The target was acylphosphatase, from Bilateria: MGSRQLYNCDFEVFGKVQGVFFRKYTQKKAKELGIHGWIMNTPEGTVKGQMEGTQTELNEMKTWLTHKGSPKSQIDKAFFGDMRPMEMYSHKSFAINK

The starting antibody Fv (heavy chain H:, light chain L:, each numbered sequentially) was: VH: QVQLQESGPGLVKPSETLSLTCTVSGFSVSSHNWHWVRQAPGKGLEWLGVIKRRGSTNYNTPFTSRLTISVDTSKNQFSLKLSSVTAADTAVYYCARIDLFTLDHWGQGTLVTVSS VL: EIVLTQSPDFQSVTPKEKVTITCRASQSIDDDLHWYQQKPDQSPKLLIKHADILESGIPSRFSGSGSGTDFTLTINSLEAEDAATYYCQQDHSDLWTFGQGTKLEIK

Structure prediction before any mutation:
């Protein structure tokens, strides 16, 4: 059924999360959930990004980013910014940035 | 536990519309992506298409003009309609939740024969 | 369209032997290759996902390998219950495709 309230949320994930396909699997999970946004590696060895979706979709992604990740990753912790309401997607898809 | 069950006519006349319904139990139909896959007798698996949790669809190229996949959230079902069928559409039709992050779930399959 | 070509189409094998099935993609698909098993008169079942990750509940005699265009499913020490048709499948694009299948029979 129709449109739902969209939110924007920043995130950063710590642990063994680079060199383990983390960004690729996050993109695949985002596409499955219908989440827009982006993800990138940081020089500090973390991954960070921004995600756009409904509250339910973003909560499912938060759970995945906290407890699952890519098959060979090891997640120590994940931080999430405020859920900021938005009227429409600002990203066309979920992209992997450098 | 998740169960999927196909239902619909086993015999469809040429030029008519093949219509199947998949009843989902154990999960909300609105919370996952749902696939239709078919297999002609003695042949391999053929992906038909998907309806995504937000209602958008992707169809395999040969079927874009004839195939409609839809969801009825009130009945927790999703459906397939394939118009203008011929004998080439005779197959076992599977509904499936193919979730590459968790376990996959498939219906048992239902044979649809296209014959006059 | 990404075409997946399996080899061989058919193989008759002795129990306890090692079986290798290959899948070649018409373009690079990274690790977006998955393997299914279909026993006679049954629905397909996911065995291997993301090229080399064994699905929960699948015996450890099954393994997968490869990336890019060339992928392999290996059954180490074949059991009688492994007689089935095996399919590779890709989700690299939004247009999913299956390989043509490889049928294994027990000698």
């Amino acid at each position: 059924m129709g449109s739902r309230q969209l939110y924007n949320c920043d995130f950063e994930v710590f642990g063994k999360v680079q060199g383990v396909f983390f960004r690729k699997y996050t993109q695949k999970k985002a596409k499955e959930l219908g989440i827009h946004g982006w993800i990138m590696n940081t020089p500090e060895g973390t991954v960070k990004g921004q995600m756009e979706g409904t509250q339910t979709e973003l909560n499912e992604m938060k759970t995945w980013l906290t407890h699952k990740g890519s098959p060979k990753s090891q997640i120590d912790k994940a931080f999430f910014g405020d859920m900021r309401p938005m009227e429409m997607y600002s990203h066309k898809s979920f992209a992997i940035n450098k | 536990q998740v169960q999927l069950q196909e239902s619909g006519p086993g015999l469809v006349k040429p030029s008519e519309t093949l219509s199947l319904t998949c009843t989902v139990s154990g999960f909300s139909v609105s919370s996952h992506n749902w696939h239709w896959v078919r297999q002609a007798p003695g042949k391999g698996l053929e992906w038909l298409g998907v309806i995504k949790r937000r209602g958008s669809t992707n169809y395999n190229t040969p079927f874009t003009s004839r195939l409609t996949i839809s969801v009825d959230t009130s009945k927790n079902q999703f459906s397939l309609k394939l118009s203008s069928v011929t004998a080439a559409d005779t197959a076992v039709y599977y509904c499936a939740r193919i979730d590459l992050f968790t376990l996959d779930h498939w219906g048992q399959g239902t044979l649809v024969t296209v014959s006059s | 369209e990404i075409v997946l070509t399996q080899s061989p189409d058919f193989q008759s094998v002795t129990p306890k032997e090692k079986v290798t099935i290959t899948c070649r993609a018409s373009q690079s698909i990274d690790d977006d290759l998955h393997w299914y098993q279909q026993k006679p008169d049954q629905s397909p079942k996911l065995l291997i996902k993301h090229a080399d990750i064994l699905e929960s509940g699948i015996p450890s005699r099954f393994s997968g390998s490869g990336s890019g265009t060339d992928f392999t499913l290996t059954i180490n020490s074949l059991e009688a219950e492994d007689a089935a048709t095996y399919y590779c499948q890709q989700d690299h694009s939004d247009l999913w495709t299956f390989g043509q299948g490889t049928k294994l029979e027990i000698k």

None of these binders was made or tested, and all structures and binding effects were predictions.

Round 1 introduced isoleucine in place of L:Asp30, tyrosine in place of L:Asp31 and glutamate in place of L:Ile53, and what came back was a large improvement in predicted binding. L:Ile30 packed against the target's Phe21 and Lys24 (target residues carry no prefix). L:Tyr31 gave up a salt bridge to Lys24 but lay against Phe21, Tyr25, Pro71 and Lys72, its backbone hydrogen-bonded to Tyr25. L:Glu53 traded contact with Pro71 for a salt bridge to Lys68. Covering the aromatic and proline surface probably helped, though no substitution was isolated. This variant became the parent, the design on which further substitutions were made.

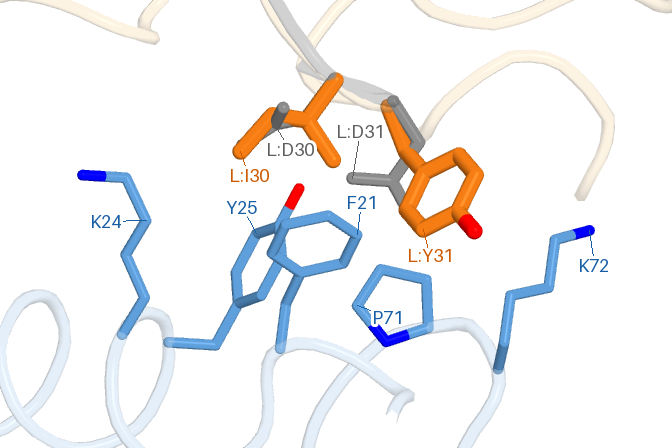
Tyrosine in place of L:Asp31 and isoleucine in place of L:Asp30, with the old binder laid onto the new pose, old side chains gray, new ones orange, and target Phe21, Lys24, Tyr25, Pro71 and Lys72 blue. In every panel, a dashed line is a polar contact in that particular model; the text counts only contacts that most of the models share.

Round 2 put aspartate back in place of both L:Ile30 and L:Tyr31, and predicted affinity was far lower than the parent's. L:Asp31 recovered its salt bridge to Lys24, but the pair no longer covered Phe21, Pro71 or Lys72. Since L:Glu53 stayed, the comparison suggested that these two positions together gained more from nonpolar packing than from charge pairing.

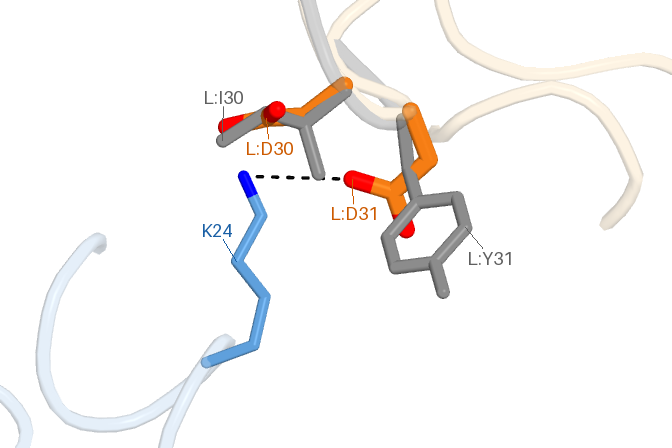
Aspartate in place of L:Ile30 and L:Tyr31 beside target Lys24, with the old binder laid onto the new pose.

Round 3 examined phenylalanine in place of H:Arg53, threonine in place of L:Tyr31 and glutamate in place of L:Asp32, and the result was a large loss of modelled binding. In the parent, H:Arg53 had paired with Glu60, L:Asp32 had engaged Tyr25 and Lys28, and L:Tyr31 had covered the aromatic patch. The variant could not be placed reliably on the target, so its contacts were unknown.

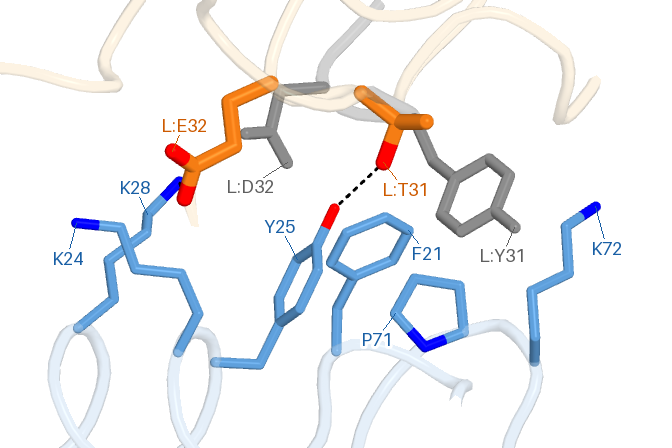
Threonine in place of L:Tyr31 and glutamate in place of L:Asp32, with target Phe21, Lys24, Tyr25, Lys28, Pro71 and Lys72.

In round 4, after glutamine in place of H:Asn33, alanine in place of H:Arg54 and leucine in place of L:Tyr31, expected affinity was reduced. H:Gln33 rested against Glu32, while H:Ala54 lost the arginine's contacts with Arg4, Gly34, Glu57 and Tyr89. L:Leu31 reached only Lys72. The retreat from Phe21, Tyr25 and Pro71 was a plausible cause, hinting that hydrophobicity alone could not stand in for the tyrosine ring.

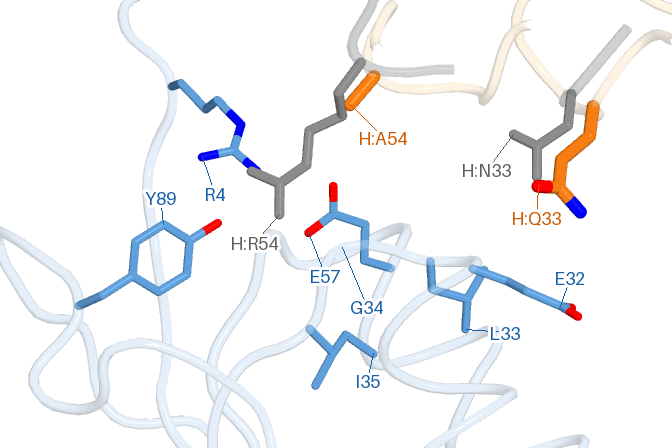
Alanine in place of H:Arg54 and glutamine in place of H:Asn33, with target Arg4, Glu32, Gly34, Glu57 and Tyr89.

When introduced in round 5, arginine in place of H:Ile98, lysine in place of H:Asp99 and aspartate in place of H:Leu100 improved predicted binding. H:Ile98 had made no lasting contact, whereas H:Arg98 formed a salt bridge with Glu32. H:Lys99 found no steady partner, but it replaced a negative charge that had sat near the same glutamate. H:Asp100 only grazed Lys29, Glu32 and Trp64, and H:Phe101 gained packing against Lys28. Better charge matching around Glu32 was the likely explanation, and all three substitutions passed into the new parent.

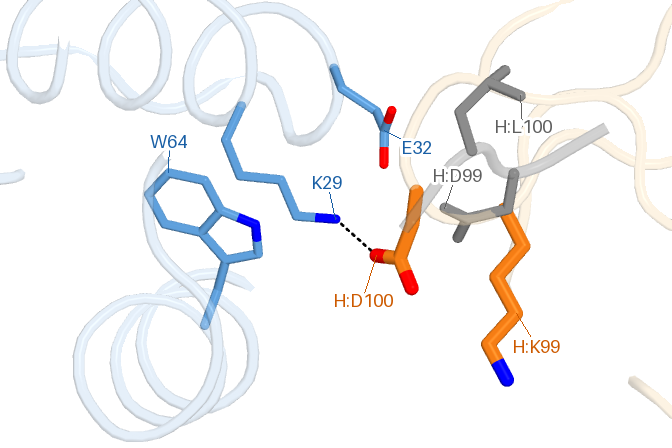
Aspartate in place of H:Leu100 and lysine in place of H:Asp99, with target Lys29, Glu32 and Trp64.

Round 6 introduced histidine in place of H:Asn33 and phenylalanine in place of both H:Asp100 and L:Asp32, which brought a steep decline in computed binding. No trustworthy complex emerged to explain it. In the parent, H:Asn33 had hydrogen-bonded to the Glu32 backbone, and L:Asp32 had made a hydrogen bond to Tyr25 and a salt bridge to Lys28 that a phenyl ring could not reproduce.

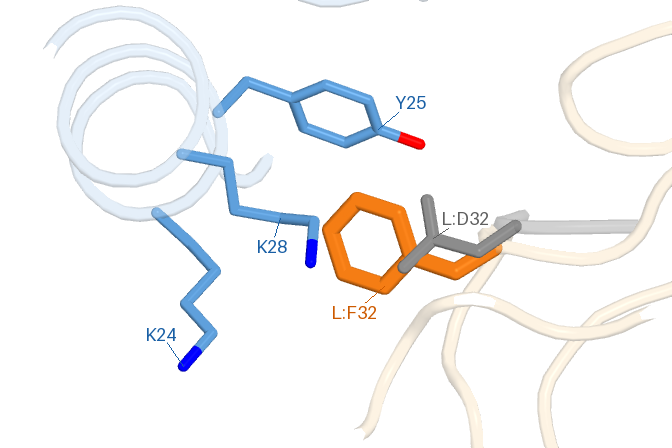
Phenylalanine in place of L:Asp32, with target Lys24, Tyr25 and Lys28.

The round 7 variant carried arginine in place of H:Asn33, asparagine in place of H:Arg53 and phenylalanine in place of H:Asp100, and its predicted affinity was much lower than the parent's. H:Arg33 kept the hydrogen bond to the Glu32 backbone, and H:Phe100 settled against Trp64. The short, neutral H:Asn53 lost the salt bridge to Glu60, which may have cost more than the new packing returned.

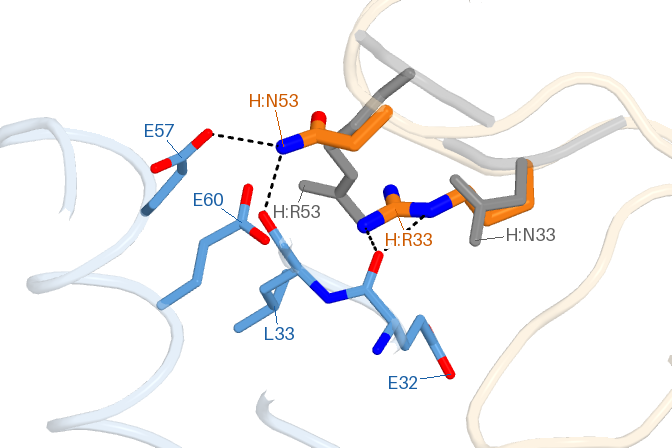
Asparagine in place of H:Arg53 and arginine in place of H:Asn33, with target Glu32, Leu33, Glu57 and Glu60.

Round 8 examined threonine in place of H:Arg54, tyrosine in place of L:Glu53 and tryptophan in place of L:Asp91, and the result was a large predicted loss relative to the parent. H:Thr54 merely brushed Gly34. L:Tyr53 contacted Pro71, and L:Trp91 lay against Tyr25 and Lys28, but the former salt bridges to Lys68 and Lys28 were gone. L:Asp32 also lost its bridge to Lys28, and L:Tyr31 its packing with Tyr25 and Pro71, so the bulky rings may have disturbed their neighbors as well.

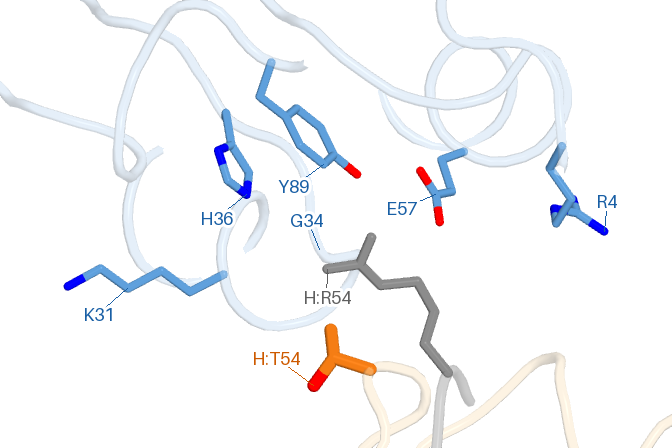
Threonine in place of H:Arg54, with target Arg4, Lys31, Gly34, His36, Glu57 and Tyr89.

In round 9, after serine in place of L:Asp32 and glycine in place of L:Asp94, modelled affinity was sharply reduced. L:Ser32 hydrogen-bonded to Tyr25 and Lys28 but offered the lysine no countercharge, and L:Gly94 lost a salt bridge to Lys31. Neutral hydrogen bonds seemed a poor exchange for carboxylates along this lysine-rich helix.

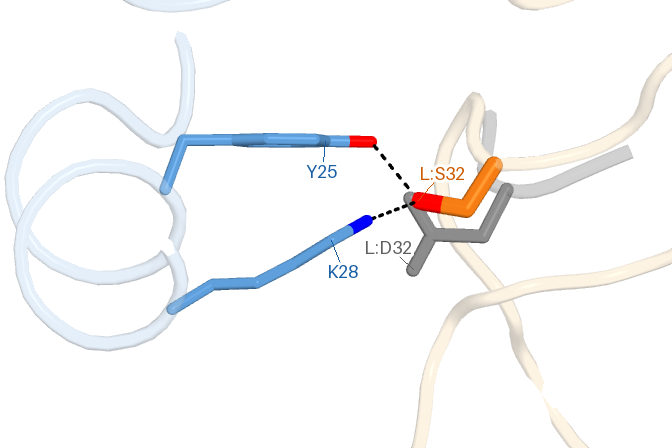
Serine in place of L:Asp32, with target Tyr25 and Lys28.

When introduced in round 10, glutamine in place of H:Lys52 and tryptophan in place of both H:Arg54 and L:His50 impaired predicted binding. H:Gln52 stayed at the fringe of the interface. H:Trp54 exchanged the arginine's polar bonds for packing along Glu32, Leu33 and Gly34, and L:Trp50 added Tyr25 and Lys28 to the histidine's contact with Pro71. With packing extended, the contacts gave no clear reason for the decline.

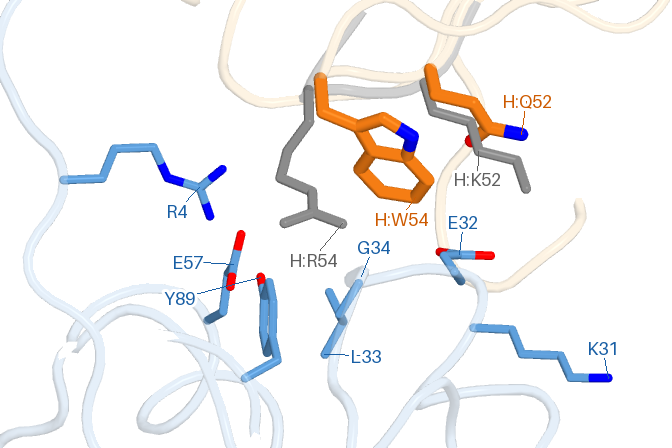
Tryptophan in place of H:Arg54 and glutamine in place of H:Lys52, with target Arg4, Lys31, Glu32, Leu33, Gly34, Glu57 and Tyr89.

Round 11 introduced asparagine in place of both H:Arg53 and L:Asp91, with threonine in place of L:Asp94, and what followed was a decline in expected binding. Their salt bridges to Glu60, Lys28 and Lys31, respectively, disappeared. H:Asn53 hydrogen-bonded to the Leu33 backbone and L:Asn91 to Lys28, while L:Thr94 had no stable partner. Neutral polar groups again appeared to fall short of charged ones.

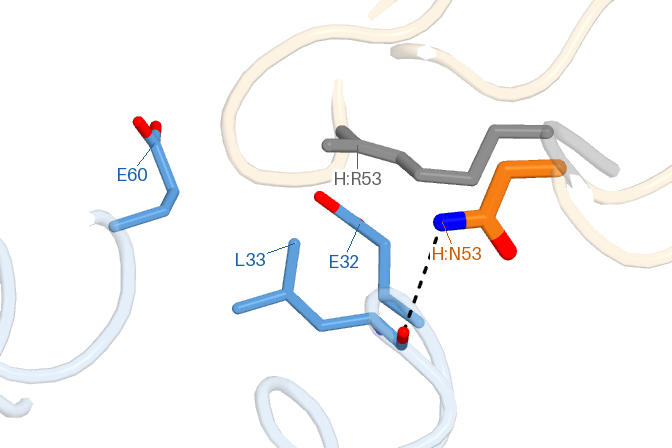
Asparagine in place of H:Arg53, with target Glu32, Leu33 and Glu60.

The round 12 variant had proline in place of H:Phe101, phenylalanine in place of L:Ile30 and tyrosine in place of L:Asp94, and its computed affinity was far below the parent's. Its position on the target was too uncertain to interpret. In the parent, L:Ile30 had touched Phe21 and Lys24, L:Asp94 had paired with Lys31, and H:Phe101 had nestled among Lys28, Lys29, Glu32 and Trp64, a space that proline was unlikely to fill.

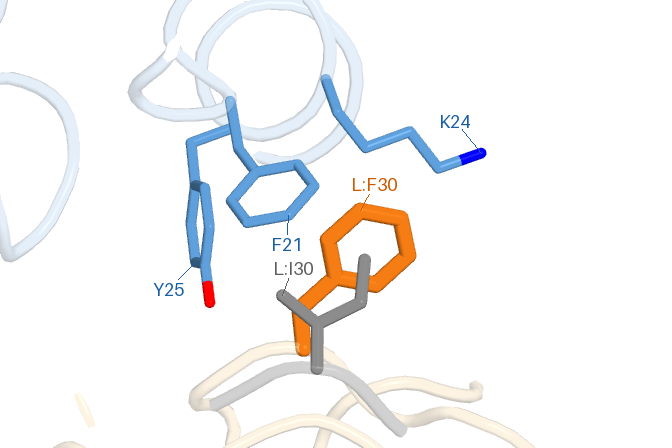
Phenylalanine in place of L:Ile30, with target Phe21, Lys24 and Tyr25.

Round 13 examined glutamine in place of H:Asn33, phenylalanine in place of H:Asp100 and threonine in place of L:Glu53, and the result was a loss of predicted binding. H:Gln33 kept its bond to the Glu32 backbone, and H:Phe100 leaned on Trp64 and Lys68. However, L:Thr53 lost the Lys68 salt bridge, and L:Tyr31 no longer packed against Tyr25 or Pro71. Those losses probably outweighed the added aromatic contact.

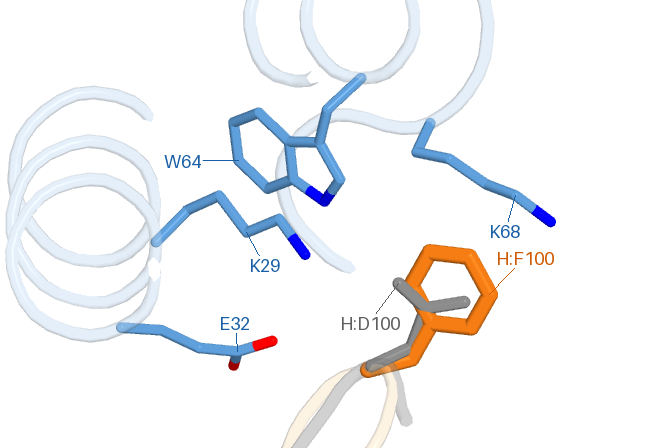
Phenylalanine in place of H:Asp100, with target Lys29, Glu32, Trp64 and Lys68.

In round 14, after asparagine in place of H:Arg54 and leucine in place of L:Trp96, predicted affinity was improved. Neither new residue held a steady contact with the target, nor had L:Trp96. H:Arg54 had bonded to Gly34, Glu57 and Tyr89, but it had also sat near the like charge of Arg4. Relief of that repulsion or an indirect effect of L:Leu96 might have helped, but the contacts did not settle it. Both substitutions were carried into the new parent.

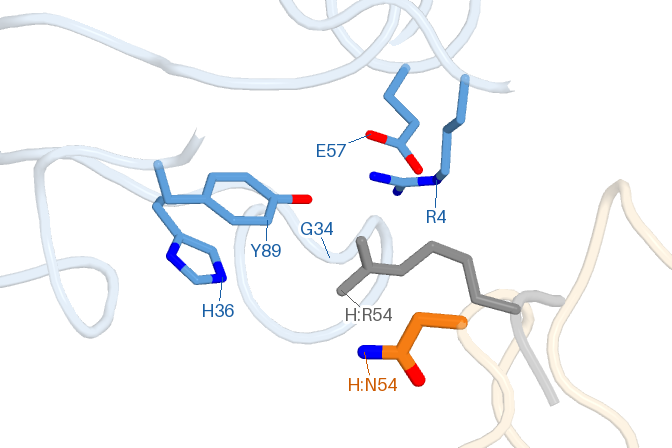
Asparagine in place of H:Arg54, with target Arg4, Gly34, His36, Glu57 and Tyr89.

When introduced in round 15, tryptophan in place of H:Phe101 and methionine in place of L:Asp32 severely impaired modelled binding. H:Trp101 still lay against Lys28 and Lys29 and also reached Tyr25 and Trp64. L:Met32 packed along Lys24, Tyr25 and Lys28 without the aspartate's hydrogen bond or salt bridge, while L:Ile30 and L:Tyr31 lost some of their contacts. Either the missing charge or the added bulk could have unsettled that loop.

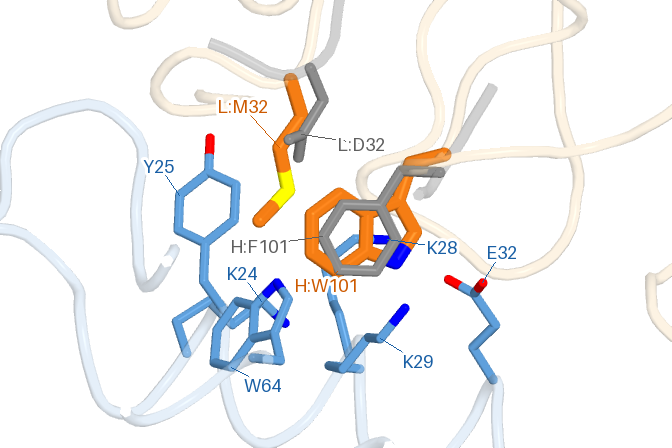
Tryptophan in place of H:Phe101 and methionine in place of L:Asp32, with target Lys24, Tyr25, Lys28, Lys29, Glu32 and Trp64.

Round 16 introduced tyrosine in place of L:His50, arginine in place of L:Glu53 and asparagine in place of L:Asp91, which gave a large decline in predicted binding. L:Tyr50 kept Pro71 and added Tyr25. L:Arg53 contacted Pro71 instead of pairing with Lys68, and L:Asn91 held Lys28 only through a backbone hydrogen bond. Making the light chain more positive opposite these lysines was the probable cause.

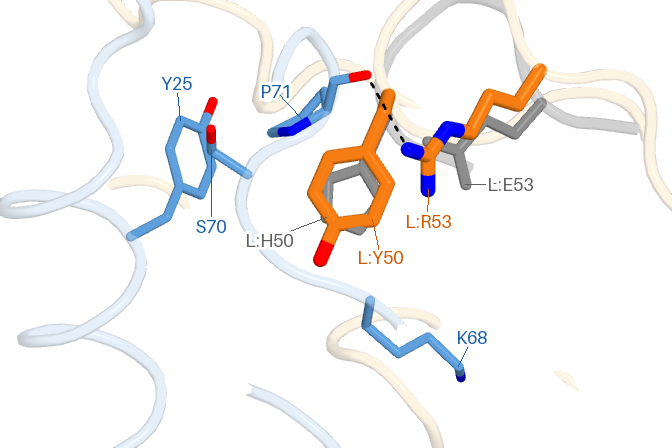
Arginine in place of L:Glu53 and tyrosine in place of L:His50, with target Tyr25, Lys68, Ser70 and Pro71.

The round 17 variant carried glutamine in place of H:Asp100, methionine in place of H:Phe101 and glycine in place of L:Asp91, and its expected affinity was far lower than the parent's. In this parent, H:Asp100 had paired with Lys29 and L:Asp91 with Lys28, while H:Phe101 had rested against both lysines and Glu32. The variant yielded no dependable binding geometry, perhaps because the charges and the ring were removed together.

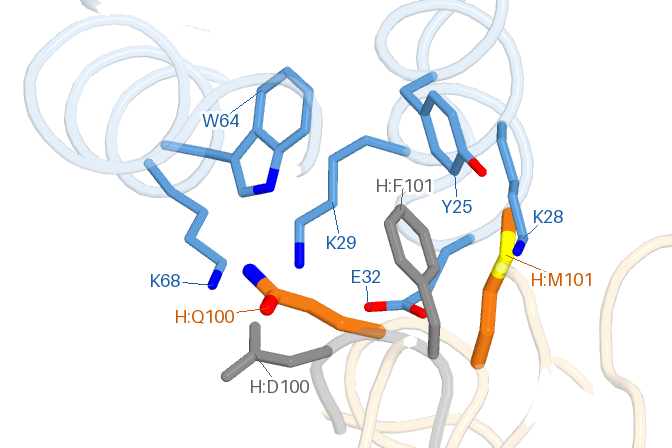
Methionine in place of H:Phe101 and glutamine in place of H:Asp100, laid onto the parent's pose, with target Tyr25, Lys28, Lys29, Glu32, Trp64 and Lys68.

The best design combined rounds 1, 5 and 14 and was predicted to bind far better than the start: VH: QVQLQESGPGLVKPSETLSLTCTVSGFSVSSHNWHWVRQAPGKGLEWLGVIKRNGSTNYNTPFTSRLTISVDTSKNQFSLKLSSVTAADTAVYYCARRKDFTLDHWGQGTLVTVSS VL: EIVLTQSPDFQSVTPKEKVTITCRASQSIIYDLHWYQQKPDQSPKLLIKHADELESGIPSRFSGSGSGTDFTLTINSLEAEDAATYYCQQDHSDLLTFGQGTKLEIK

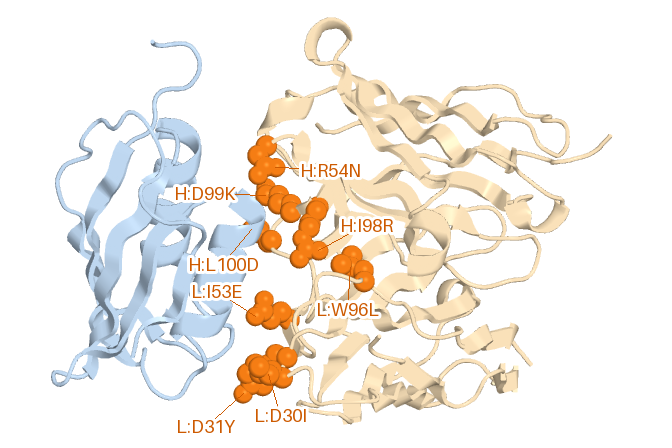
The whole final complex, with the target pale blue, the binder pale orange and side chains that differ from the start as orange spheres.

The predictions favored a binder that covered the target's nonpolar patch and matched the charges around it. Aliphatic L:Ile30 and aromatic L:Tyr31 together covered Phe21, Tyr25 and Pro71, while the ring of H:Phe101 lay along Lys28, Lys29 and Glu32. Acidic side chains met the lysines: L:Asp32 and L:Asp91 at Lys28, H:Asp100 at Lys29, L:Glu53 at Lys68 and L:Asp52 at Lys72. Arginines met the glutamates, with H:Arg98 at Glu32 and H:Arg53 at Glu60, whereas H:Arg54 was dispensable despite its many contacts.

The predictions disfavored smaller residues in place of L:Tyr31, replacement of H:Phe101, and the exchange of these salt bridges for neutral hydrogen bonds or extra bulk. Like charges near Glu32, and possibly Arg4, also seemed worth avoiding. Because every round changed several residues, each preference for a single position remained an inference.